Scientist: The only cysteine in this target, a DUF6916 domain-containing protein from Pseudomonas, sits on a strand within the site covered by an antibody Fv.

The target is: MTIESLLPLVGSCFVSQTSHGSMPLYLYSVEALDRRGLPEHFAAPLSLIFSGSTQQMMSQDNYLLEHAEIGSLKLFLVPVVAPGTAPRDSAHYYQALLS

The starting antibody is: VH: QVQLVQSGAEVKKPGSSVKVSCKASGYTFTDFFMHWVRQAPGQGLEWIGYIFWHQGKTEYNQKFKDKATITADESTNTAYMELSSLRSEDTAVYYCARMDHDEAYWGQGTLVTVSS VL: DIQMTQSPSTLSASVGDRVTITCSASSSVLVFHWYQQKPGKAPKLLIYTAGNLQSGVPARFSGSGSGTEFTLTISSLQPDDFATYYCHQERSKTWTFGQGTKVEVK

Predicted complex (target, then binder):
């Protein structure tokens, strides 16, 4: 997955299946991280931030996410504090890193 | 608490245009999609399109792409939908709406009546 | 585009009846909701993501299904439940509604 393929998906819904049913996660942002001396032919690591319901908290774990356009993705999601521009009480936020 | 308050009812002549407003409160407008939905008298709900303020993106139902123009003003936390070249079949209640994971917020609706 | 077809379009029922409304999608749907609408009012969310009951909605409402087939059930119809019901899907960033099911007094 490249940043160019992911940026158009910002704001779209990914669905995680849980014991409580389908949980919608919206792709809030995609950001290329600092290369930190990586060779030029290596892609920069990507940070994906998802927003989710305030009614349910997803624990840190691997999740199978479904997306209507790109299909299934297995992502390790980590709960994070709200991004600097986000309202603090509007959603729970999760980060996935892609390398 | 999230509220969506729409502008008042409009009576318009065929061929004219109308601009409906939807003022949001209780959240930062730029972090969410604002959708527009219409409902003609006695009919079902039809999705018109959305705006995602943060990236300045809009997308329209193909049926409405030449009819509706959706915009927003972040400074006033207000979304707008302009309908052009009005015809009698454009008579409907127009809603702004937001789906927030496990909540839905709808404006009260704006009746647009097109008659000569 | 995904088409959403509700069945039945109109349903006559009495208080106390078990009511079942179905919604069929032309292709697999991931994000699916049920709304209730009464005349002159905006739609009200009942069920989100197929089976989750919205806060404040009576327990007699339930939703089930996945993929292309979804069901809304009212276990014992009450007078307040005579209304029109809509299914709703969200694909990526676009919305589609079913045509509606009017539940009316028998």
């Amino acid at each position: 997955m490249t940043i160019e393929s992911l940026l158009p998906l910002v704001g779209s819904c990914f669905v995680s299946q849980t014991s409580h049913g389908s949980m919608p996660l919206y792709l809030y942002s995609v950001e290329a991280l600092d290369r930190r001396g990586l060779p030029e032919h290596f892609a920069a690591p990507l940070s994906l931030i998802f927003s989710g319901s305030t009614q349910q908290m997803m624990s840190q774990d691997n999740y199978l996410l479904e997306h209507a356009e790109i299909g299934s993705l297995k992502l390790f999601l980590v709960p994070v504090v709200a991004p600097g521009t986000a309202p603090r009480d509007s959603a729970h936020y999760y980060q996935a890193l892609l390398s | 608490q999230v509220q969506l308050v729409q502008s008042g009812a409009e009576v318009k002549k065929p061929g004219s245009s109308v601009k409906v407003s939807c003022k949001a409160s209780g959240y930062t407008f730029t972090d969410f999609f604002m959708h527009w939905v219409r409902q003609a008298p006695g009919q079902g709900l039809e999705w018109i399109g959305y705006i995602f303020w943060h990236q300045g993106k809009t997308e329209y139902n193909q049926k409405f792409k030449d009819k509706a123009t959706i915009t927003a003003d972040e400074s006033t936390n207000t979304a707008y939908m302009e309908l052009s070249s009005l015809r009698s079949e454009d008579t409907a209640v127009y809603y702004c709406a937001r789906m927030d994971h496990d909540e839905a917020y709808w404006g009260q609706g704006t009746l647009v009546t097109v008659s000569s | 585009d995904i088409q959403m077809t509700q069945s039945p379009s109109t349903l006559s029922a009495s208080v106390g009846d078990r009511v079942t409304i179905t919604c069929s999608a032309s292709s697999s749907v991931l994000v699916f909701h049920w709304y209730q609408q009464k005349p002159g009012k905006a739609p009200k969310l009942l069920i989100y993501t197929a089976g989750n009951l919205q806060s404040g909605v009576p327990a007699r409402f339930s939703g089930s299904g996945s993929g292309t087939e979804f069901t809304l059930t009212i276990s014992s119809l009450q007078p307040d439940d005579f209304a029109t019901y809509y299914c709703h899907q969200e694909r990526s960033k676009t919305w589609t509604f079913g045509q509606g099911t009017k539940v009316e007094v028998k």

Colleague: All structures and binding changes here come from computation, not measurement. Numbering runs sequentially along each chain. Antibody residues are marked heavy or light, and the rest are the target's. Each variant is built on the best design so far, the incumbent, and compared with it.

Scientist: What does arginine in place of heavy Lys57, in CDR-H2, do?

Colleague: The prediction is about level. Lysine has no steady target contact, while arginine hydrogen-bonds to the Pro8 backbone. That bond brings no evident benefit, so lysine stays.

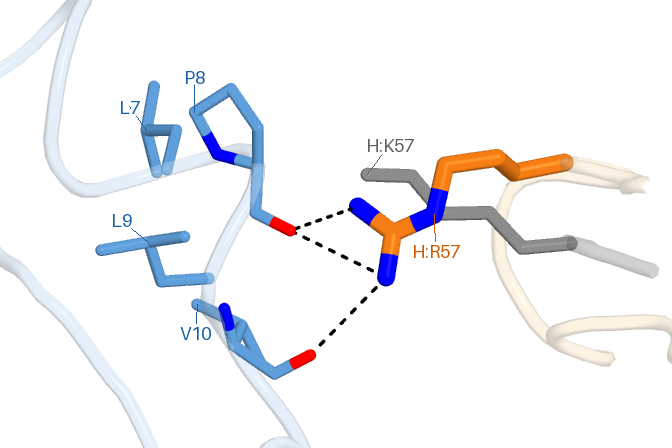
Arginine in place of heavy Lys57 near Pro8 and Val10, with the old side chain gray, the new orange and target residues blue. The close-ups each come from a single predicted structure, whose polar contacts are dashed; the text follows the consensus of the predictions, so the two can differ.

Scientist: And leucine in place of heavy Phe29, in CDR-H1?

Colleague: It ties in silico and is not kept. Neither hydrophobic side chain makes lasting contact with the target.

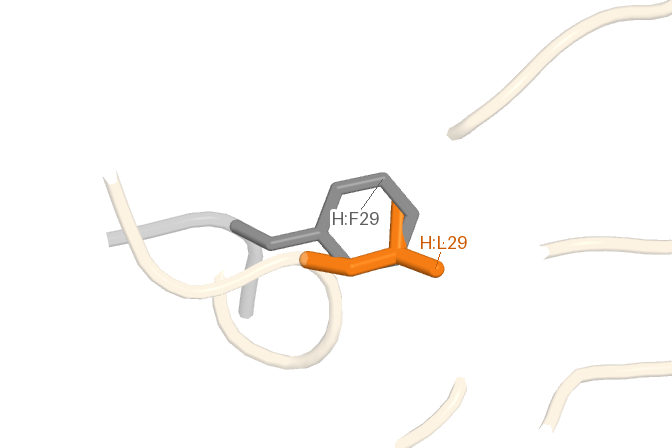
Leucine in place of heavy Phe29, with no target residue close enough to draw.

Scientist: How about phenylalanine in place of heavy His101, in CDR-H3, with aspartate in place of light Glu90, in CDR-L3?

Colleague: The pair comes out behind in the prediction. Heavy His101 lies against Tyr26 and Ser51 through Ser53, hydrogen-bonding to Ser51 and to the backbone of Ser51 and Gly52. Light Glu90 bonds to Tyr26. Phenylalanine lacks histidine's polar nitrogens and aspartate has less reach, but the variant's placement is too uncertain to show either effect.

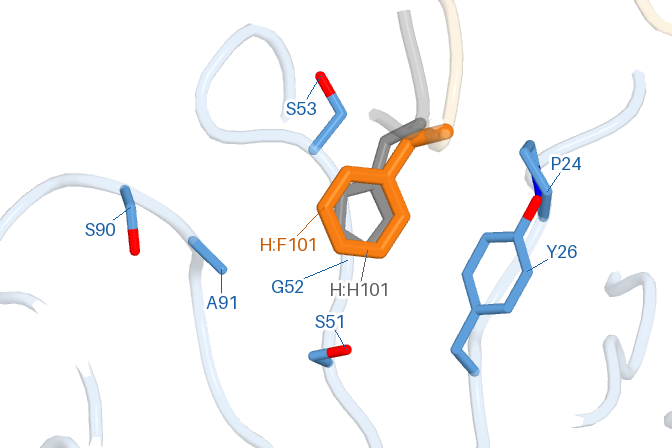
Phenylalanine in place of heavy His101 near Tyr26, Ser51, Gly52 and Ser53.

Scientist: Histidine in place of heavy Asp100, in CDR-H3, with tyrosine in place of light Leu30, in CDR-L1?

Colleague: That is a predicted loss, again without a reliable model of the complex. Heavy Asp100 has no steady contact, whereas light Leu30 rests on Val15, Glu66 and His67. Tyrosine may be too bulky there, though either mutation could be responsible.

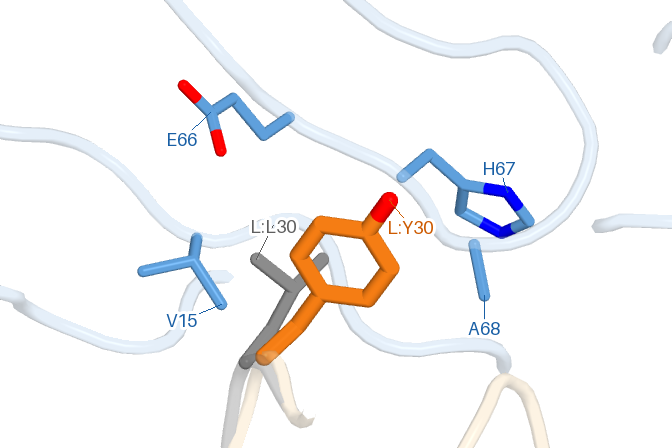
Tyrosine in place of light Leu30 near Val15, Glu66, His67 and Ala68.

Scientist: What about glutamate in place of heavy Asp31, in CDR-H1?

Colleague: The computed result hardly moves. Aspartate leans on Tyr28, while the longer glutamate only grazes Ser90 and Tyr93. The starting design remains the incumbent.

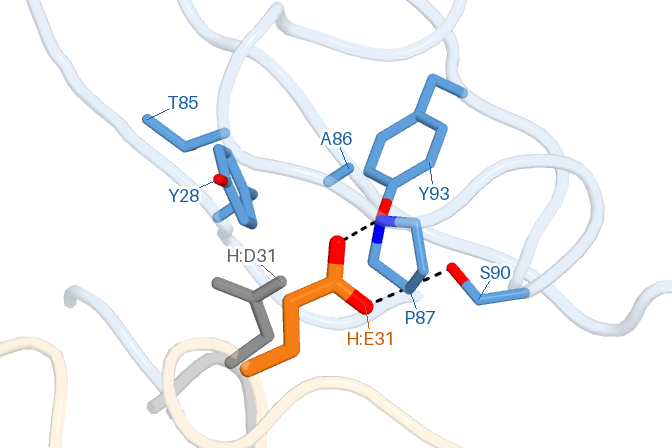
Glutamate in place of heavy Asp31 near Tyr28, Ser90 and Tyr93.

Scientist: Serine in place of heavy Thr28, in CDR-H1, with valine in place of light Leu30?

Colleague: This gives a large predicted gain, and both mutations carry forward. Serine touches Pro87 as threonine does. Valine keeps Val15 and Glu66 but meets Ala68 instead of His67. Its shorter branched side chain may seat the loop better, though this variant alone cannot divide the credit.

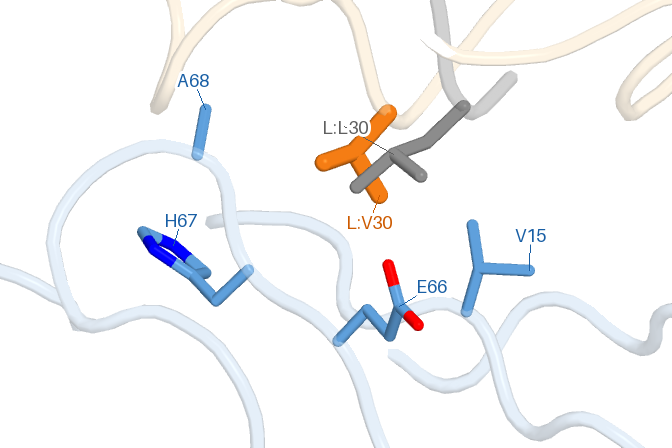
Valine in place of light Leu30 near Val15, Glu66, His67 and Ala68.

Scientist: Isoleucine in place of heavy His101, with leucine in place of light Thr49, in CDR-L2?

Colleague: They underperform in silico. Isoleucine keeps histidine's neighbors but none of its hydrogen bonds. Leucine spreads from Pro24 onto Val15, Ser22 and Met23, giving up threonine's bond to the Ser22 backbone. Heavy Ser28 also leaves Pro87. Extra nonpolar contact apparently cannot replace those bonds.

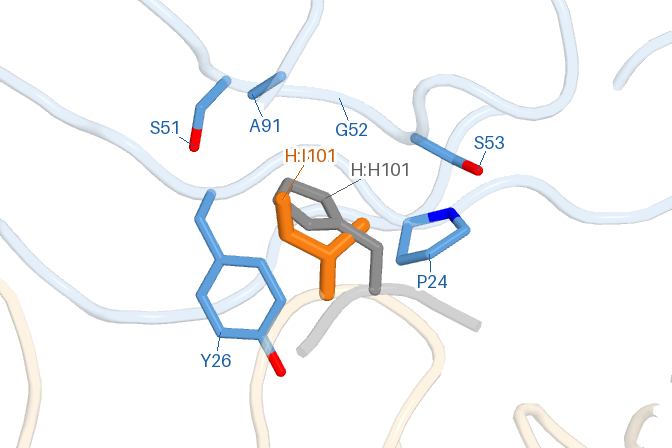
Isoleucine in place of heavy His101 near Tyr26, Ser51, Gly52 and Ser53.

Scientist: What if leucine goes back in place of light Val30, alone?

Colleague: It falls far behind in the prediction. Leucine trades Ala68 for His67. Heavy Ser28 loses Pro87, heavy Asp31 loses Tyr28, and heavy His101 loses its Gly52 bond, suggesting that the whole antibody shifts. Since heavy Ser28 is still present, this points to valine as the main source of the earlier gain.

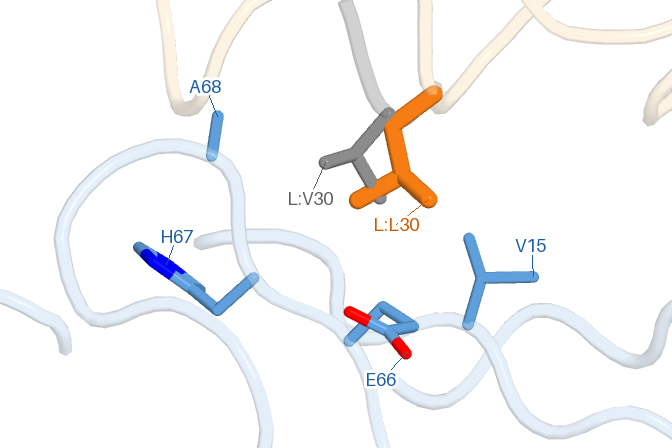
Leucine in place of light Val30 near Val15, Glu66, His67 and Ala68.

Scientist: Isoleucine in place of light Val30, with threonine in place of light Lys93, in CDR-L3?

Colleague: The predicted loss is large. Isoleucine keeps valine's partners. Threonine still touches Ser12 but lacks lysine's Gly11 contact and its bonds to the Pro8 and Val10 backbones. Heavy Gln55 picks up Val10 and heavy Lys57 bonds to Pro8, without compensating. Lysine's lost reach or isoleucine's added bulk could be the cause.

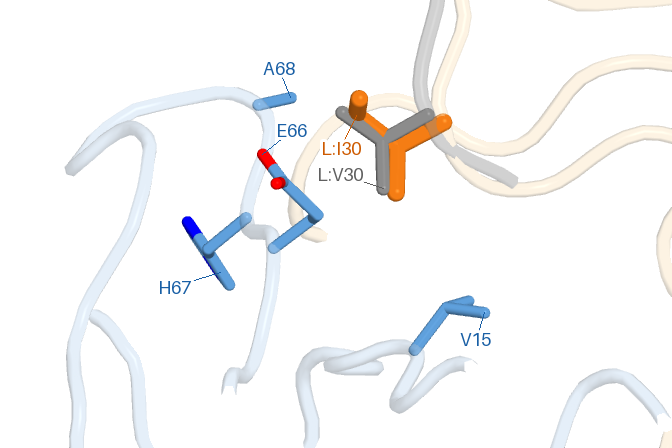
Isoleucine in place of light Val30 near Val15, Glu66, His67 and Ala68.

Scientist: And threonine in place of light Val30?

Colleague: It underperforms badly in silico. Val15 and Glu66 remain in contact but Ala68 drops away, as do the heavy chain's contacts from Ser28 to Pro87 and Asp31 to Tyr28. Threonine resembles valine with a hydroxyl replacing a methyl, so nonpolar character seems to matter alongside size.

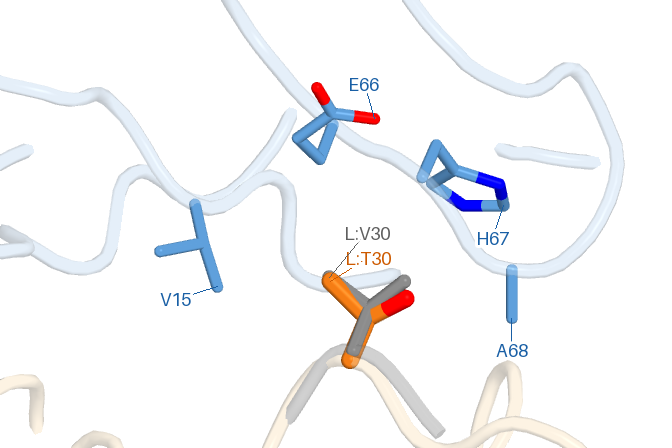
Threonine in place of light Val30 near Val15, Glu66, His67 and Ala68.

Scientist: Histidine in place of light Asn52, in CDR-L2, with phenylalanine in place of light Ser92, in CDR-L3?

Colleague: Together they come out far behind in the prediction. Histidine preserves the Ser22 backbone bond and adds Gly21. Phenylalanine extends beyond serine's partner Glu69 to Pro8, Leu9 and His67, while light Arg91 loses Ala68. The rings touch more target but may crowd it.

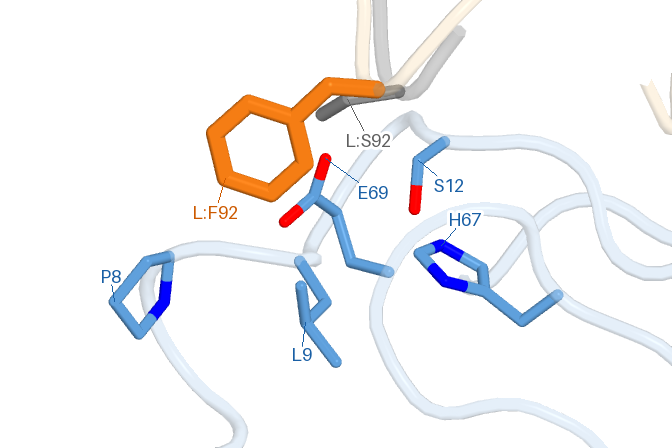
Phenylalanine in place of light Ser92 near Pro8, Leu9, His67 and Glu69.

Scientist: Serine in place of heavy His101, with tryptophan in place of light Arg91, in CDR-L3?

Colleague: A large predicted loss follows. Serine bonds to the Pro24 and Ser53 backbones but abandons Tyr26 and Ser51. Tryptophan covers Val15 and Glu66 through Ala68, yet cannot form arginine's salt bridge with Glu69. Light Thr49 and light Lys93 also lose backbone bonds, while others form elsewhere. Either mutation could account for the result.

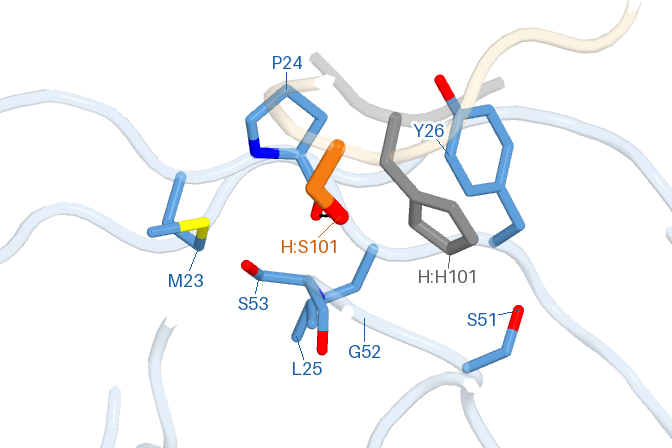
Serine in place of heavy His101 near Pro24, Tyr26, Ser51, Gly52 and Ser53.

Scientist: Isoleucine in place of light Val31, in CDR-L1?

Colleague: In silico it underperforms by a wide margin. Valine sits against the cysteine, Cys13, and isoleucine keeps that contact while adding Val15. The contacts don't explain the drop, though space may be tight.

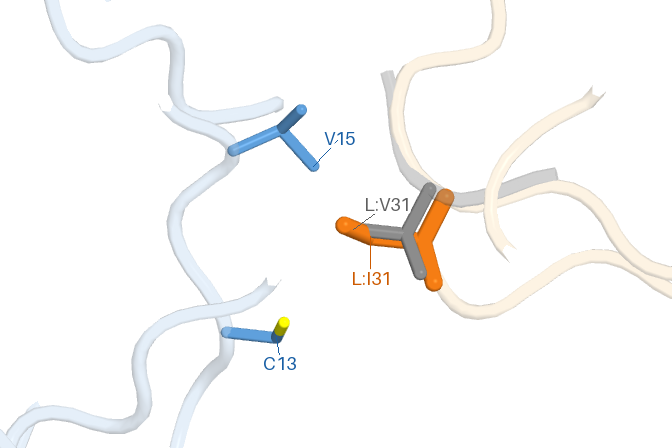
Isoleucine in place of light Val31 near Cys13 and Val15.

Scientist: Asparagine in place of heavy Ser28?

Colleague: The prediction is essentially unchanged, so serine stays. Asparagine merely brushes Pro87 and Ser90, and light Thr49 gains a bond from its backbone to Ser22. Close contact with Pro87 from this position seems dispensable.

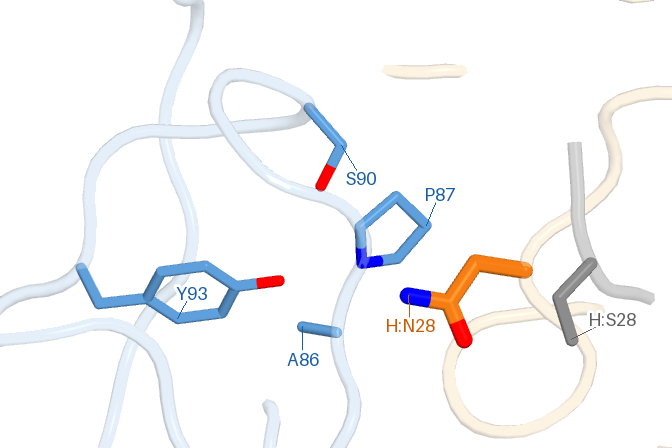
Asparagine in place of heavy Ser28 near Pro87 and Ser90.

Scientist: Arginine in place of heavy His54, in CDR-H2?

Colleague: It comes out ahead in the prediction and joins the incumbent. Histidine has no steady contact, whereas arginine lies against Tyr28 and hydrogen-bonds to its backbone. Its length and hydrogen-bond donors plausibly supply a new anchor, outweighing the contact heavy Ser28 loses with Pro87.

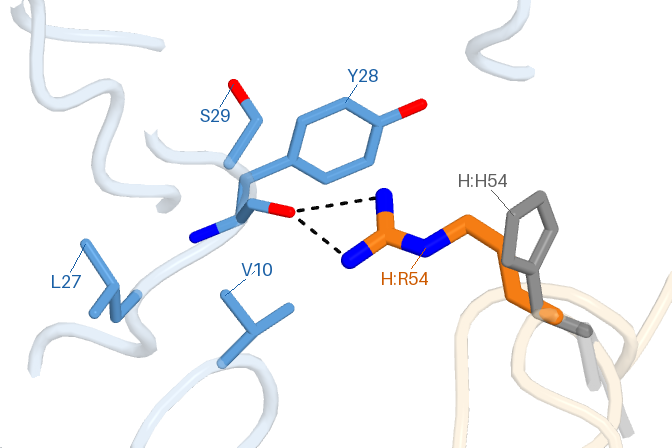
Arginine in place of heavy His54 near Val10, Tyr28 and Ser29.

Scientist: On that background, arginine in place of heavy Lys57, with leucine in place of light Val30?

Colleague: The pair trails far behind in the prediction. Arginine, like lysine, finds no steady partner. Leucine loses Ala68, as does light Arg91, and light Thr49 loses its Ser22 bond. New bonds from heavy Gln55 and heavy Asp102 don't make up for it. The earlier single mutations make leucine the likelier cause.

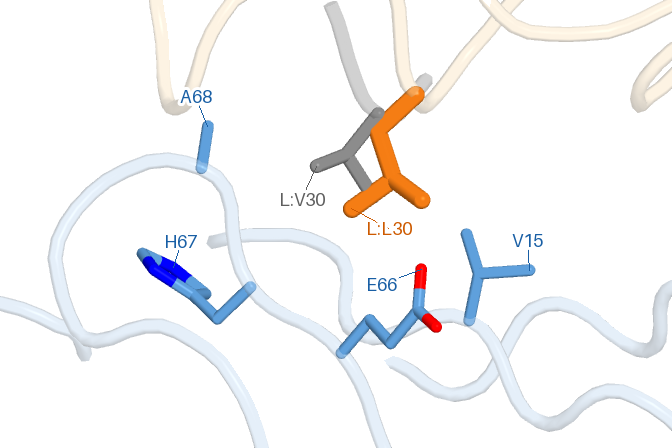
Leucine in place of light Val30 near Val15, Glu66, His67 and Ala68.

Scientist: Tyrosine in place of heavy Phe32, in CDR-H1, with arginine in place of heavy Lys57?

Colleague: This variant underperforms in silico. Neither aromatic ring steadily touches the target. Arginine gains the Pro8 backbone bond and heavy Gln55 gains one to Leu7, but light Lys93 loses its Val10 bond and heavy Tyr27 leaves Pro87. Any effect of the added hydroxyl is probably indirect.

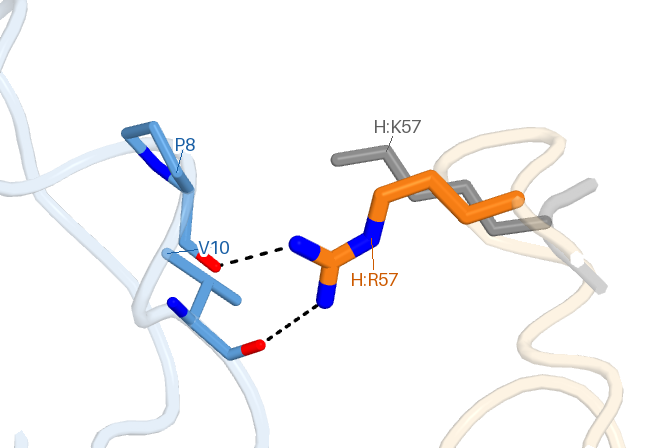
Arginine in place of heavy Lys57 near Pro8 and Val10.

Scientist: Which design is best overall?

Colleague: The one carrying heavy Ser28, heavy Arg54 and light Val30. It far outperforms the start in silico, with a confidently modelled interface.

Its sequence is: VH: QVQLVQSGAEVKKPGSSVKVSCKASGYSFTDFFMHWVRQAPGQGLEWIGYIFWRQGKTEYNQKFKDKATITADESTNTAYMELSSLRSEDTAVYYCARMDHDEAYWGQGTLVTVSS VL: DIQMTQSPSTLSASVGDRVTITCSASSSVVVFHWYQQKPGKAPKLLIYTAGNLQSGVPARFSGSGSGTEFTLTISSLQPDDFATYYCHQERSKTWTFGQGTKVEVK

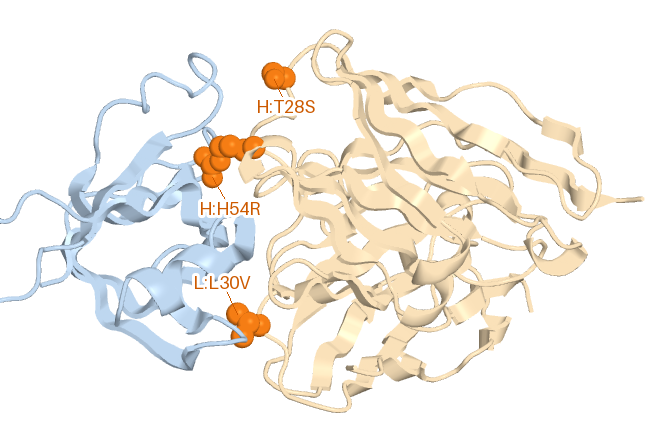
The whole final complex, target pale blue and antibody pale orange, with side chains that differ from the start as orange spheres.

Scientist: So what does this target want from a binder?

Colleague: The predictions most clearly favor compact, nonpolar valine at light 30, against Val15 and Glu66 through Ala68, valine at light 31 against Cys13, and a long hydrogen-bond donor, arginine, at heavy 54 reaching Tyr28.

With evidence only from paired mutations, they also favor keeping heavy His101 bonded to Ser51 and Gly52, light Arg91 paired with Glu69, and light Thr49 and light Lys93 bonded to target backbone. Heavy 28, 29, 31 and 57 tolerate the single mutations tried. Avoid extra bulk at light 30 or 31, a hydroxyl at light 30, and trading hydrogen bonds or the salt bridge for broader hydrophobic contact.